# Tuning a nanobody against an autophagy-related protein

The target is a eukaryotic autophagy-related protein, and the binder is a nanobody, a single antibody domain with three binding loops, CDR1 to CDR3.

Target sequence: MSKPSYKTKHSFERRQAEYNRIREKFSDRVPVIVEKAERSDIADIDKKKYLVPGDLSVAKFLFVVRHRIRLSEDKDIFGFVHNNQSPVVASALMSSLYEEHKDEDGFLYMTYNEEKPLDN

Starting nanobody: DVQLVESGGGLVQPGGSLRLSCAASGFTFSDYNMGWFRQAPGKEREFIGAIFAGGDSTYYADSEQGRFTISRDNSKNTLYLQMNSLRPEDTAVYYCAKRGRYSVNIHSGKFVDYWGQGTLVTVSS

Structure prediction before any mutation:
Amino acid sequence: MSKPSYKTKHSFERRQAEYNRIREKFSDRVPVIVEKAERSDIADIDKKKYLVPGDLSVAKFLFVVRHRIRLSEDKDIFGFVHNNQSPVVASALMSSLYEEHKDEDGFLYMTYNEEKPLDN
Amino acid sequence: DVQLVESGGGLVQPGGSLRLSCAASGFTFSDYNMGWFRQAPGKEREFIGAIFAGGDSTYYADSEQGRFTISRDNSKNTLYLQMNSLRPEDTAVYYCAKRGRYSVNIHSGKFVDYWGQGTLVTVSS
Repeated sequence: MSKPSYKTKHSFERRQAEYNRIREKFSDRVPVIVEKAERSDIADIDKKKYLVPGDLSVAKFLFVVRHRIRLSEDKDIFGFVHNNQSPVVASALMSSLYEEHKDEDGFLYMTYNEEKPLDN
Repeated sequence: DVQLVESGGGLVQPGGSLRLSCAASGFTFSDYNMGWFRQAPGKEREFIGAIFAGGDSTYYADSEQGRFTISRDNSKNTLYLQMNSLRPEDTAVYYCAKRGRYSVNIHSGKFVDYWGQGTLVTVSS
């Protein structure tokens, strides 16, 4: 049985309340929930909730993620939105990703996976 | 076709400086993380540093921090490596590297999409 997702562990009301509290203090930050992709063999991250600068690239954010999960130097990770369905290009800005894909609760939800998306 | 063409290599005295250029074509240069690697005779290709597309921030191998500076000019589709305080140990072929659209590993050559042909730097007393 896979580990419960952030949305499963925390009610919508709690998540939205937390978002509102964050916005009172940090109006210029992107609130992100990052989780391991379901069915991935990659290590789980120990901290799922981040407040990141909007001008941070996805590549730079995932660089932080790979360090937190202690991923070996000879491996890569890839970022996704929409429950691991939509890969995110490394050069995208976190602010742009947030505005396009933020959840109704106010958070941006991302997953990470070892499996490389197809380049088109 | 993706092309990466390095230039600016040559013979330089210890303590000297060189600026390497990498002319890029065949892709939207500003959208991609880029990197520099080098290969000394008889050794594996070694990471020097990278520059991220989105914020133009840089990251350097611990051994090269302080002497080398990576920059880019997106209007000229050109990546640069400024090398200062050169030592004989810096003698190598220097390679420009392009990462894939989704890749975030900046250390390993394993995840480089395209390599340039290389430019030789010789540091000799």

Residues are numbered sequentially along each chain, not by an antibody scheme. The site on the target includes a helix bearing Ala59, Lys60, Leu62, Phe63 and Arg66, a charged loop from Glu73 to Asp76, and a mostly nonpolar stretch from Pro87 to Ser91. All structures here are computed, and the binding effects are predictions that no experiment has checked.

Each mutant is compared with the baseline, the best design so far. Mutations are always in the binder.

## 1. Ile106Val

Ile106 in CDR3 rests against target Phe63. Shortening it to valine leaves predicted binding essentially unchanged, so isoleucine stays. Valine still reaches the ring, suggesting that the extra methyl group is dispensable.

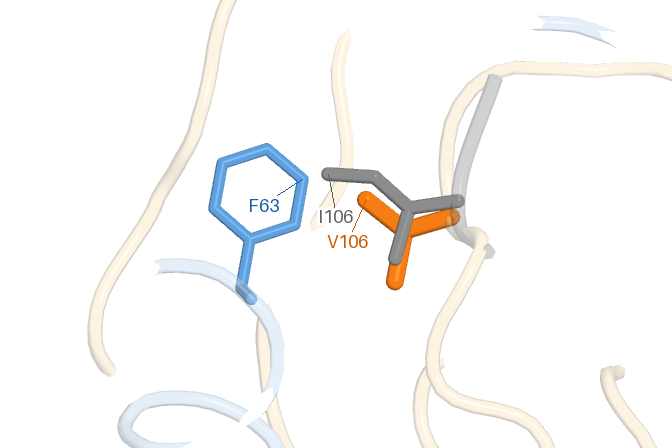
Ile106Val beside target Phe63, with the old side chain gray, the new one orange and target residues blue. Throughout, dashed lines are the polar contacts of just the one model drawn; only those that persist from model to model count as bonds in the text.

## 2. Asn33Thr

Asn33 in CDR1 only grazes target Ala59 and Ala90. With threonine, the modelled interface improves, and this mutant becomes the baseline.

Thr33 itself merely brushes Ala59. However, binder Ala53 gains a backbone hydrogen bond to target Ser57 and contact with target Ala90, and binder His107 reaches target Glu73, while binder Asp31 loses its hydrogen bond to target Ser91. The benefit is probably indirect, through the way CDR2 settles.

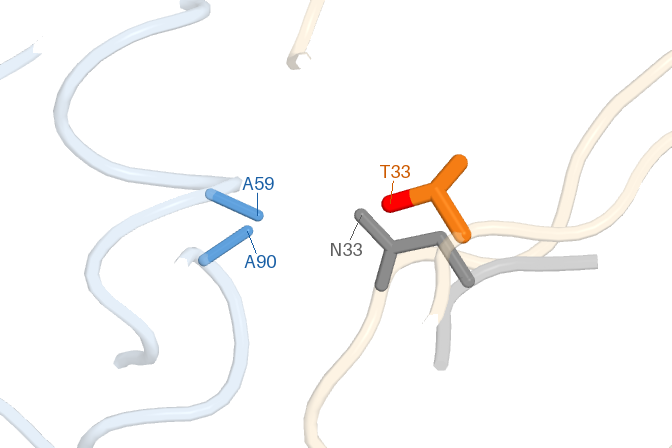
Asn33Thr with target Ala59 and Ala90.

## 3. Ile106Pro

Proline now replaces the isoleucine lying against target Phe63. The modelled interface holds steady, and the baseline is retained. Proline keeps the contact, although binder His107 loses its own with Phe63. Several nonpolar shapes apparently serve here.

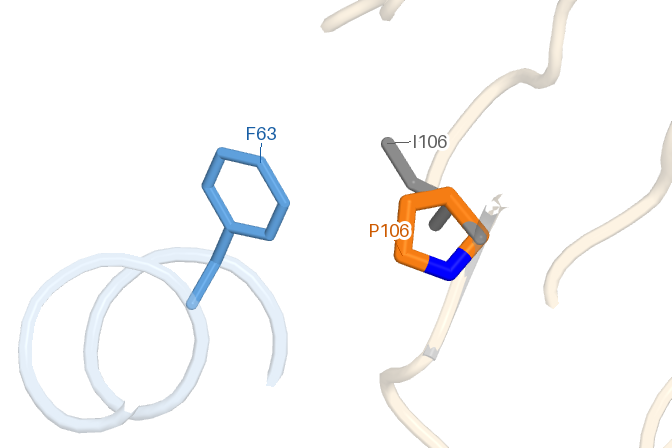
Ile106Pro with target Phe63.

## 4. Asn105Arg

Asn105 in CDR3 lies against target Arg66 and Asp76. It hydrogen-bonds to the backbone of target Glu73 and Lys75, and through its own backbone to Asp76. Arginine is predicted to impair binding severely and is not kept.

The mutant cannot be placed reliably on the target. Plausibly, a long cationic side chain cannot reproduce the short amide's bonds, and may also repel Arg66.

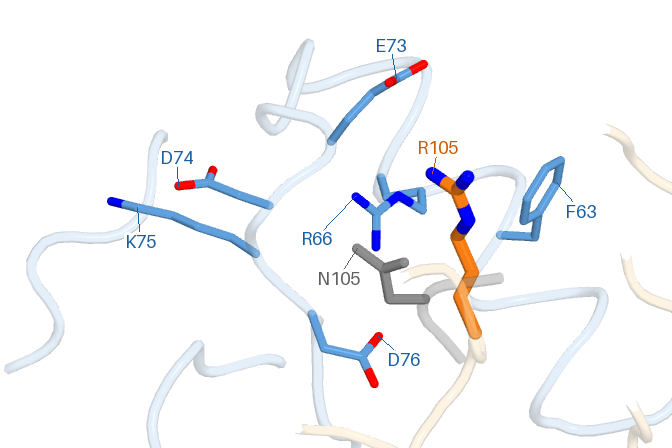
Asn105Arg with target Phe63, Arg66 and the Glu73 to Asp76 loop.

## 5. Ile106Pro and His107Ile

Both CDR3 residues touch target Phe63, and His107 also meets target Glu73. The pair is predicted to improve binding, and both mutations enter the baseline.

Pro106 covers Phe63, while Ile107 contacts only Glu73. Since proline alone makes no difference, the gain points to His107Ile, possibly in cooperation with it. The contacts do not reveal why.

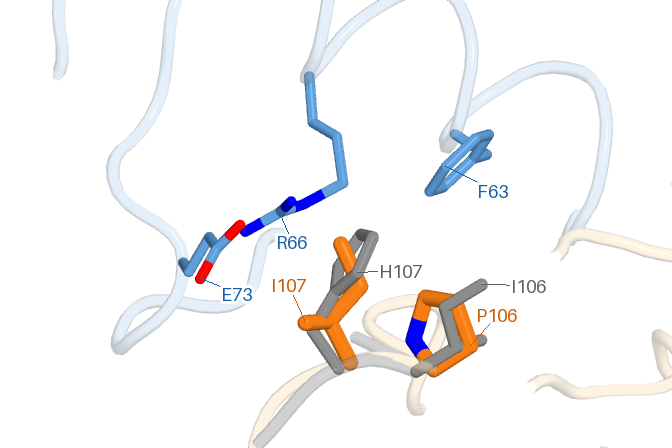
Ile106Pro and His107Ile with target Phe63, Arg66 and Glu73.

## 6. Asp31Ser

Asp31 in CDR1 sits against target Ser91. Serine makes no appreciable difference to predicted binding, so aspartate remains. The smaller residue only skims Ser91, suggesting that this contact contributes little.

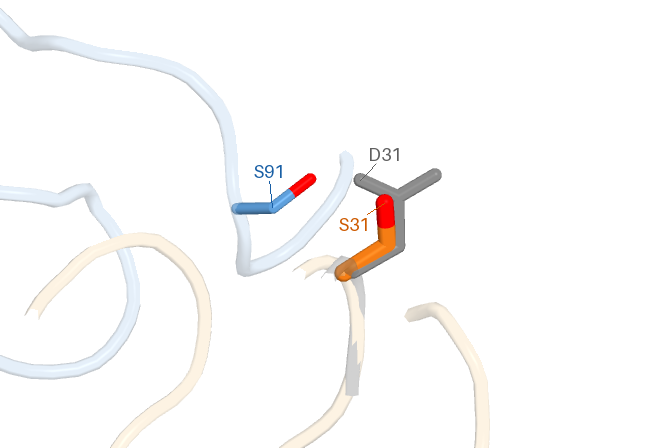
Asp31Ser with target Ser91.

## 7. Tyr59Arg and Pro106Gln

Tyr59 in CDR2 and Pro106 in CDR3 both lean on target Phe63. With arginine and glutamine, the modelled interface deteriorates sharply, and neither is kept.

No trustworthy pose emerges. Surrounding a hydrophobic ring with flexible polar side chains is a likely cost, but the two effects cannot be separated.

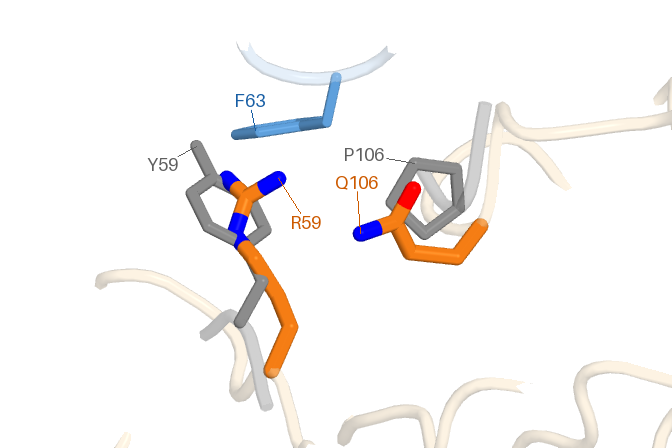
Tyr59Arg and Pro106Gln with target Phe63.

## 8. Val104Lys and Asn105Ile

Val104 in CDR3 nestles against target Ala59 and Leu62, its backbone bonded to target Asp76, while Asn105 grips the charged loop. A large loss of binding is predicted, and the baseline stands.

The new contacts are too uncertain to read. Lysine may bring charge into a nonpolar recess, and isoleucine has no amide for hydrogen bonding; either could be responsible.

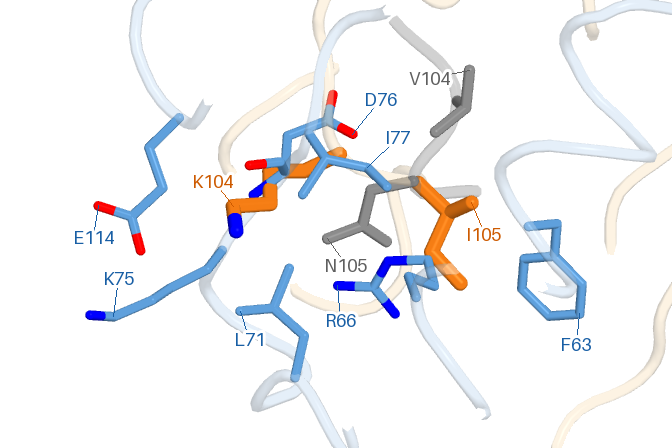
Val104Lys and Asn105Ile laid onto the baseline's pose, near target Phe63, Arg66, Asp76 and Ile77.

## 9. Phe52Trp and Ser57Pro

In CDR2, Phe52 contacts target Ala59, Lys60 and Phe63, and the binder's Ser57 also touches Lys60. These mutations are predicted to impair binding greatly and are dropped.

Both new residues keep those partners, but binder Ala53 loses its hydrogen bond to target Ser57 and its contact with target Ala90. The larger ring or the constrained proline backbone may displace the loop.

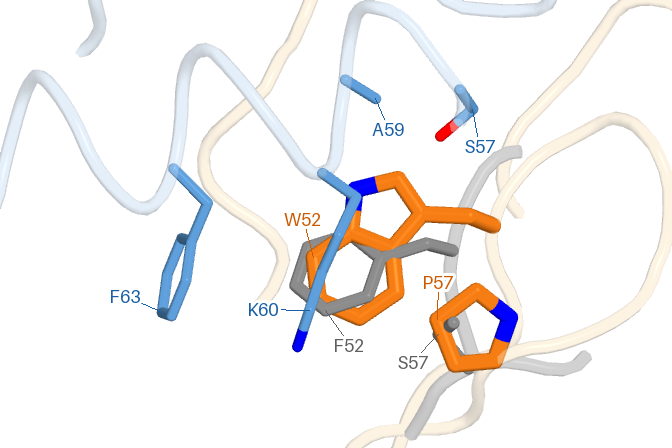
Binder Phe52Trp and Ser57Pro with target Ser57, Ala59, Lys60 and Phe63.

## 10. Gly54Lys and Ser57Asp

Gly54 in CDR2 lightly brushes target Ser57, Ser91 and Leu93, while binder Ser57 meets target Lys60. The modelled interface deteriorates, leaving the baseline in place.

Lys54 rests on Ser91, but Asp57 scarcely reaches Lys60 despite their opposite charges. Binder Ala53 loses the same interactions as in the previous mutant, again suggesting an unseated CDR2.

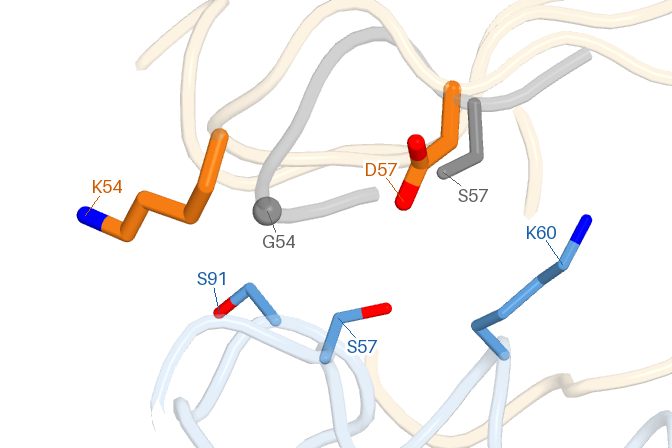
Binder Gly54Lys and Ser57Asp with target Ser57, Lys60 and Ser91.

## 11. Ser30Arg

Ser30 in CDR1 has no consistent contact with the target. Predicted binding is about the same with arginine, which is not adopted. It just grazes target Ser91, as might be expected at the edge of an interface.

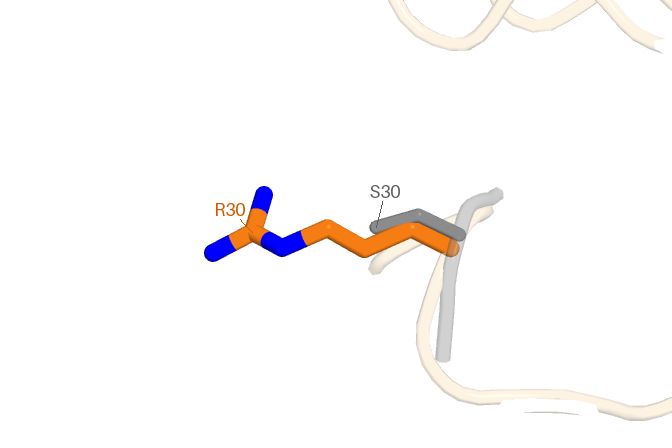
Ser30Arg, with no target residue close enough to draw.

## 12. Asn105Val

Valine replaces the asparagine bonded to the target's charged loop. This is predicted to impair binding, so Asn105 stays.

Val105 contacts target Phe63 instead, and binder Arg99 gains a salt bridge to target Asp76. These additions apparently fail to repay the lost hydrogen bonds.

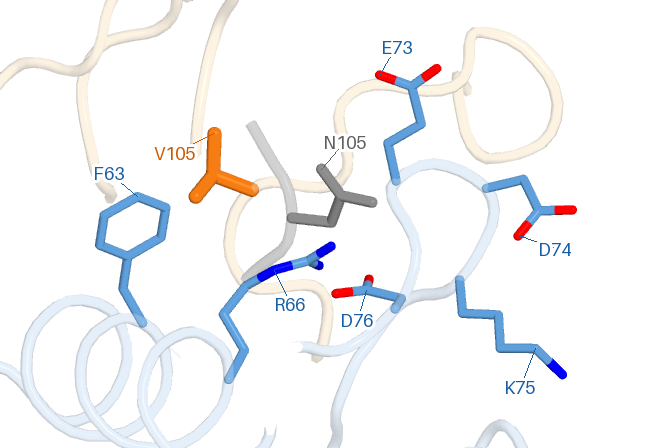
Asn105Val with target Phe63, Arg66 and the Glu73 to Asp76 loop.

## 13. Arg101His and Asn105Trp

Arg101 in CDR3 lies on target Val89 and pairs backbone to backbone with target Ala90; Asn105 holds the charged loop. Here the modelled interface deteriorates markedly, and both mutations are discarded.

His101 preserves arginine's contacts. Trp105 keeps most of asparagine's and adds target Phe63, but loses the bond to target Lys75. That makes tryptophan the likelier cause, though neither mutation is tested alone.

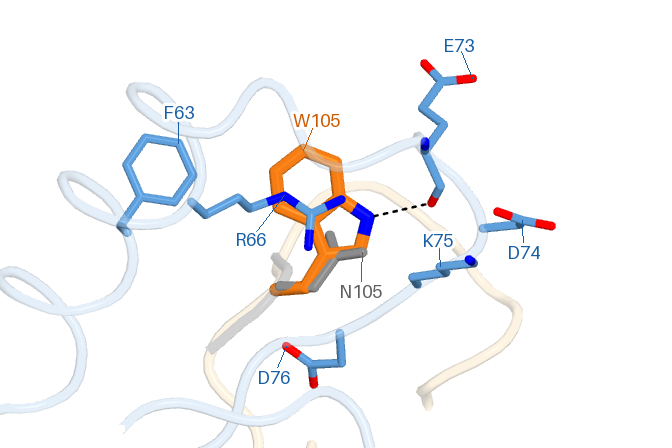
Asn105Trp with target Phe63, Arg66 and the Glu73 to Asp76 loop.

## 14. Val104Tyr

Val104 touches target Ala59 and Leu62 and bonds through its backbone to target Asp76. Tyrosine is predicted to impair binding, and valine is retained.

The ring additionally reaches target Phe63, Arg66 and Ile77, but the Asp76 bond disappears. Its bulk probably pushes the backbone out of position, so more contact need not mean a better fit.

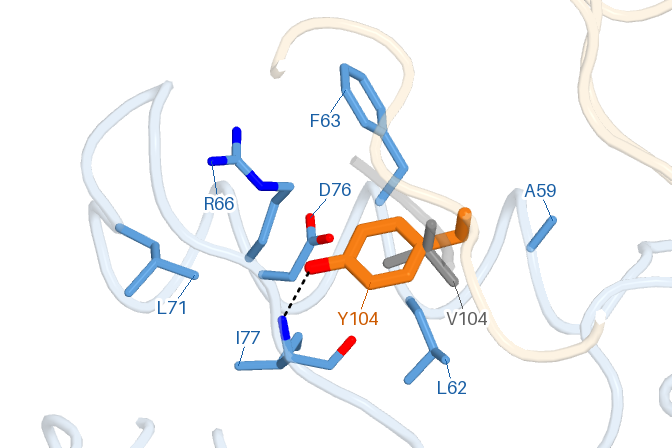
Val104Tyr with target Ala59, Leu62, Phe63, Arg66, Leu71, Asp76 and Ile77.

## 15. Phe29Ile

Phe29 in CDR1 makes no lasting contact with the target. The modelled interface improves with isoleucine, which joins the baseline.

Ile29 has no steady target partner either, so contacts do not explain the gain. This position often points into the antibody core, and a change there might adjust the loop's shape.

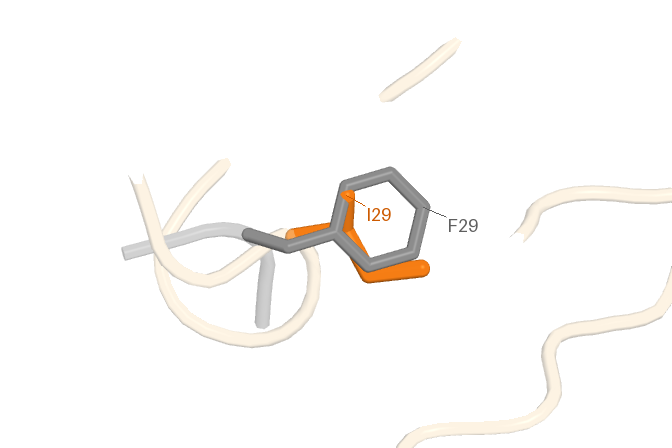
Phe29Ile, with no target residue close enough to draw.

## 16. Asp31Ser and Ala53Asp

Asp31 now only skims target Ser91. Ala53 in CDR2 fits against target Ala90 and Ser91, its backbone bonded to target Ser57. Together the mutations are predicted to impair binding heavily, and neither is carried forward.

The mutant has no dependable pose. Because Asp31Ser alone is neutral on an earlier baseline, Ala53Asp is the probable cause, perhaps by forcing a carboxylate into a snug space.

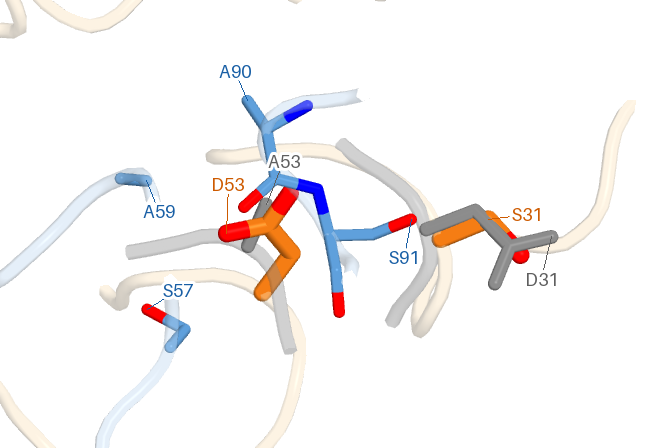
Asp31Ser and Ala53Asp with target Ser57, Ala59, Ala90 and Ser91.

## What this target wants

The best design carries Phe29Ile, Asn33Thr, Ile106Pro and His107Ile. Its interface is modelled with confidence, and its predicted binding is far better than the starting nanobody's.

Final nanobody: DVQLVESGGGLVQPGGSLRLSCAASGFTISDYTMGWFRQAPGKEREFIGAIFAGGDSTYYADSEQGRFTISRDNSKNTLYLQMNSLRPEDTAVYYCAKRGRYSVNPISGKFVDYWGQGTLVTVSS

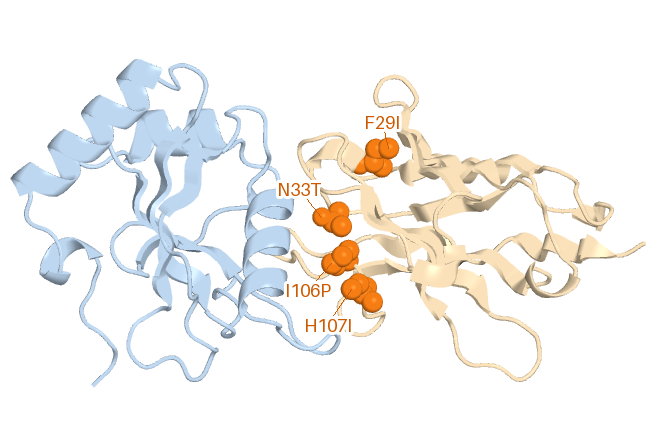
The final complex, with the target pale blue, the binder pale orange and side chains that differ from the start as orange spheres.

The predictions favor a CDR3 that combines compact nonpolar packing with well-placed hydrogen bonds. Binder Val104 fits against the target helix, Asn105 bonds to the charged loop's backbone, and both join binder Ser103 in bonding to target Asp76. Position 106 accepts isoleucine, valine or proline against target Phe63, with the Pro106 and Ile107 pair preferred. Binder Arg101 and Tyr102 cover the nonpolar stretch and Phe111 the charged loop, although their side-chain needs are not tested individually.

In CDR2, the favored arrangement has aromatic Phe52 and Tyr59 against target Phe63 and a small Ala53 against target Ala90. In CDR1, Thr33 and Ile29 help despite little or no direct contact.

The models argue against replacing Asn105, enlarging Val104, charging position 53, surrounding target Phe63 with flexible polar residues, or altering CDR2 in ways that cost binder Ala53 its backbone hydrogen bond.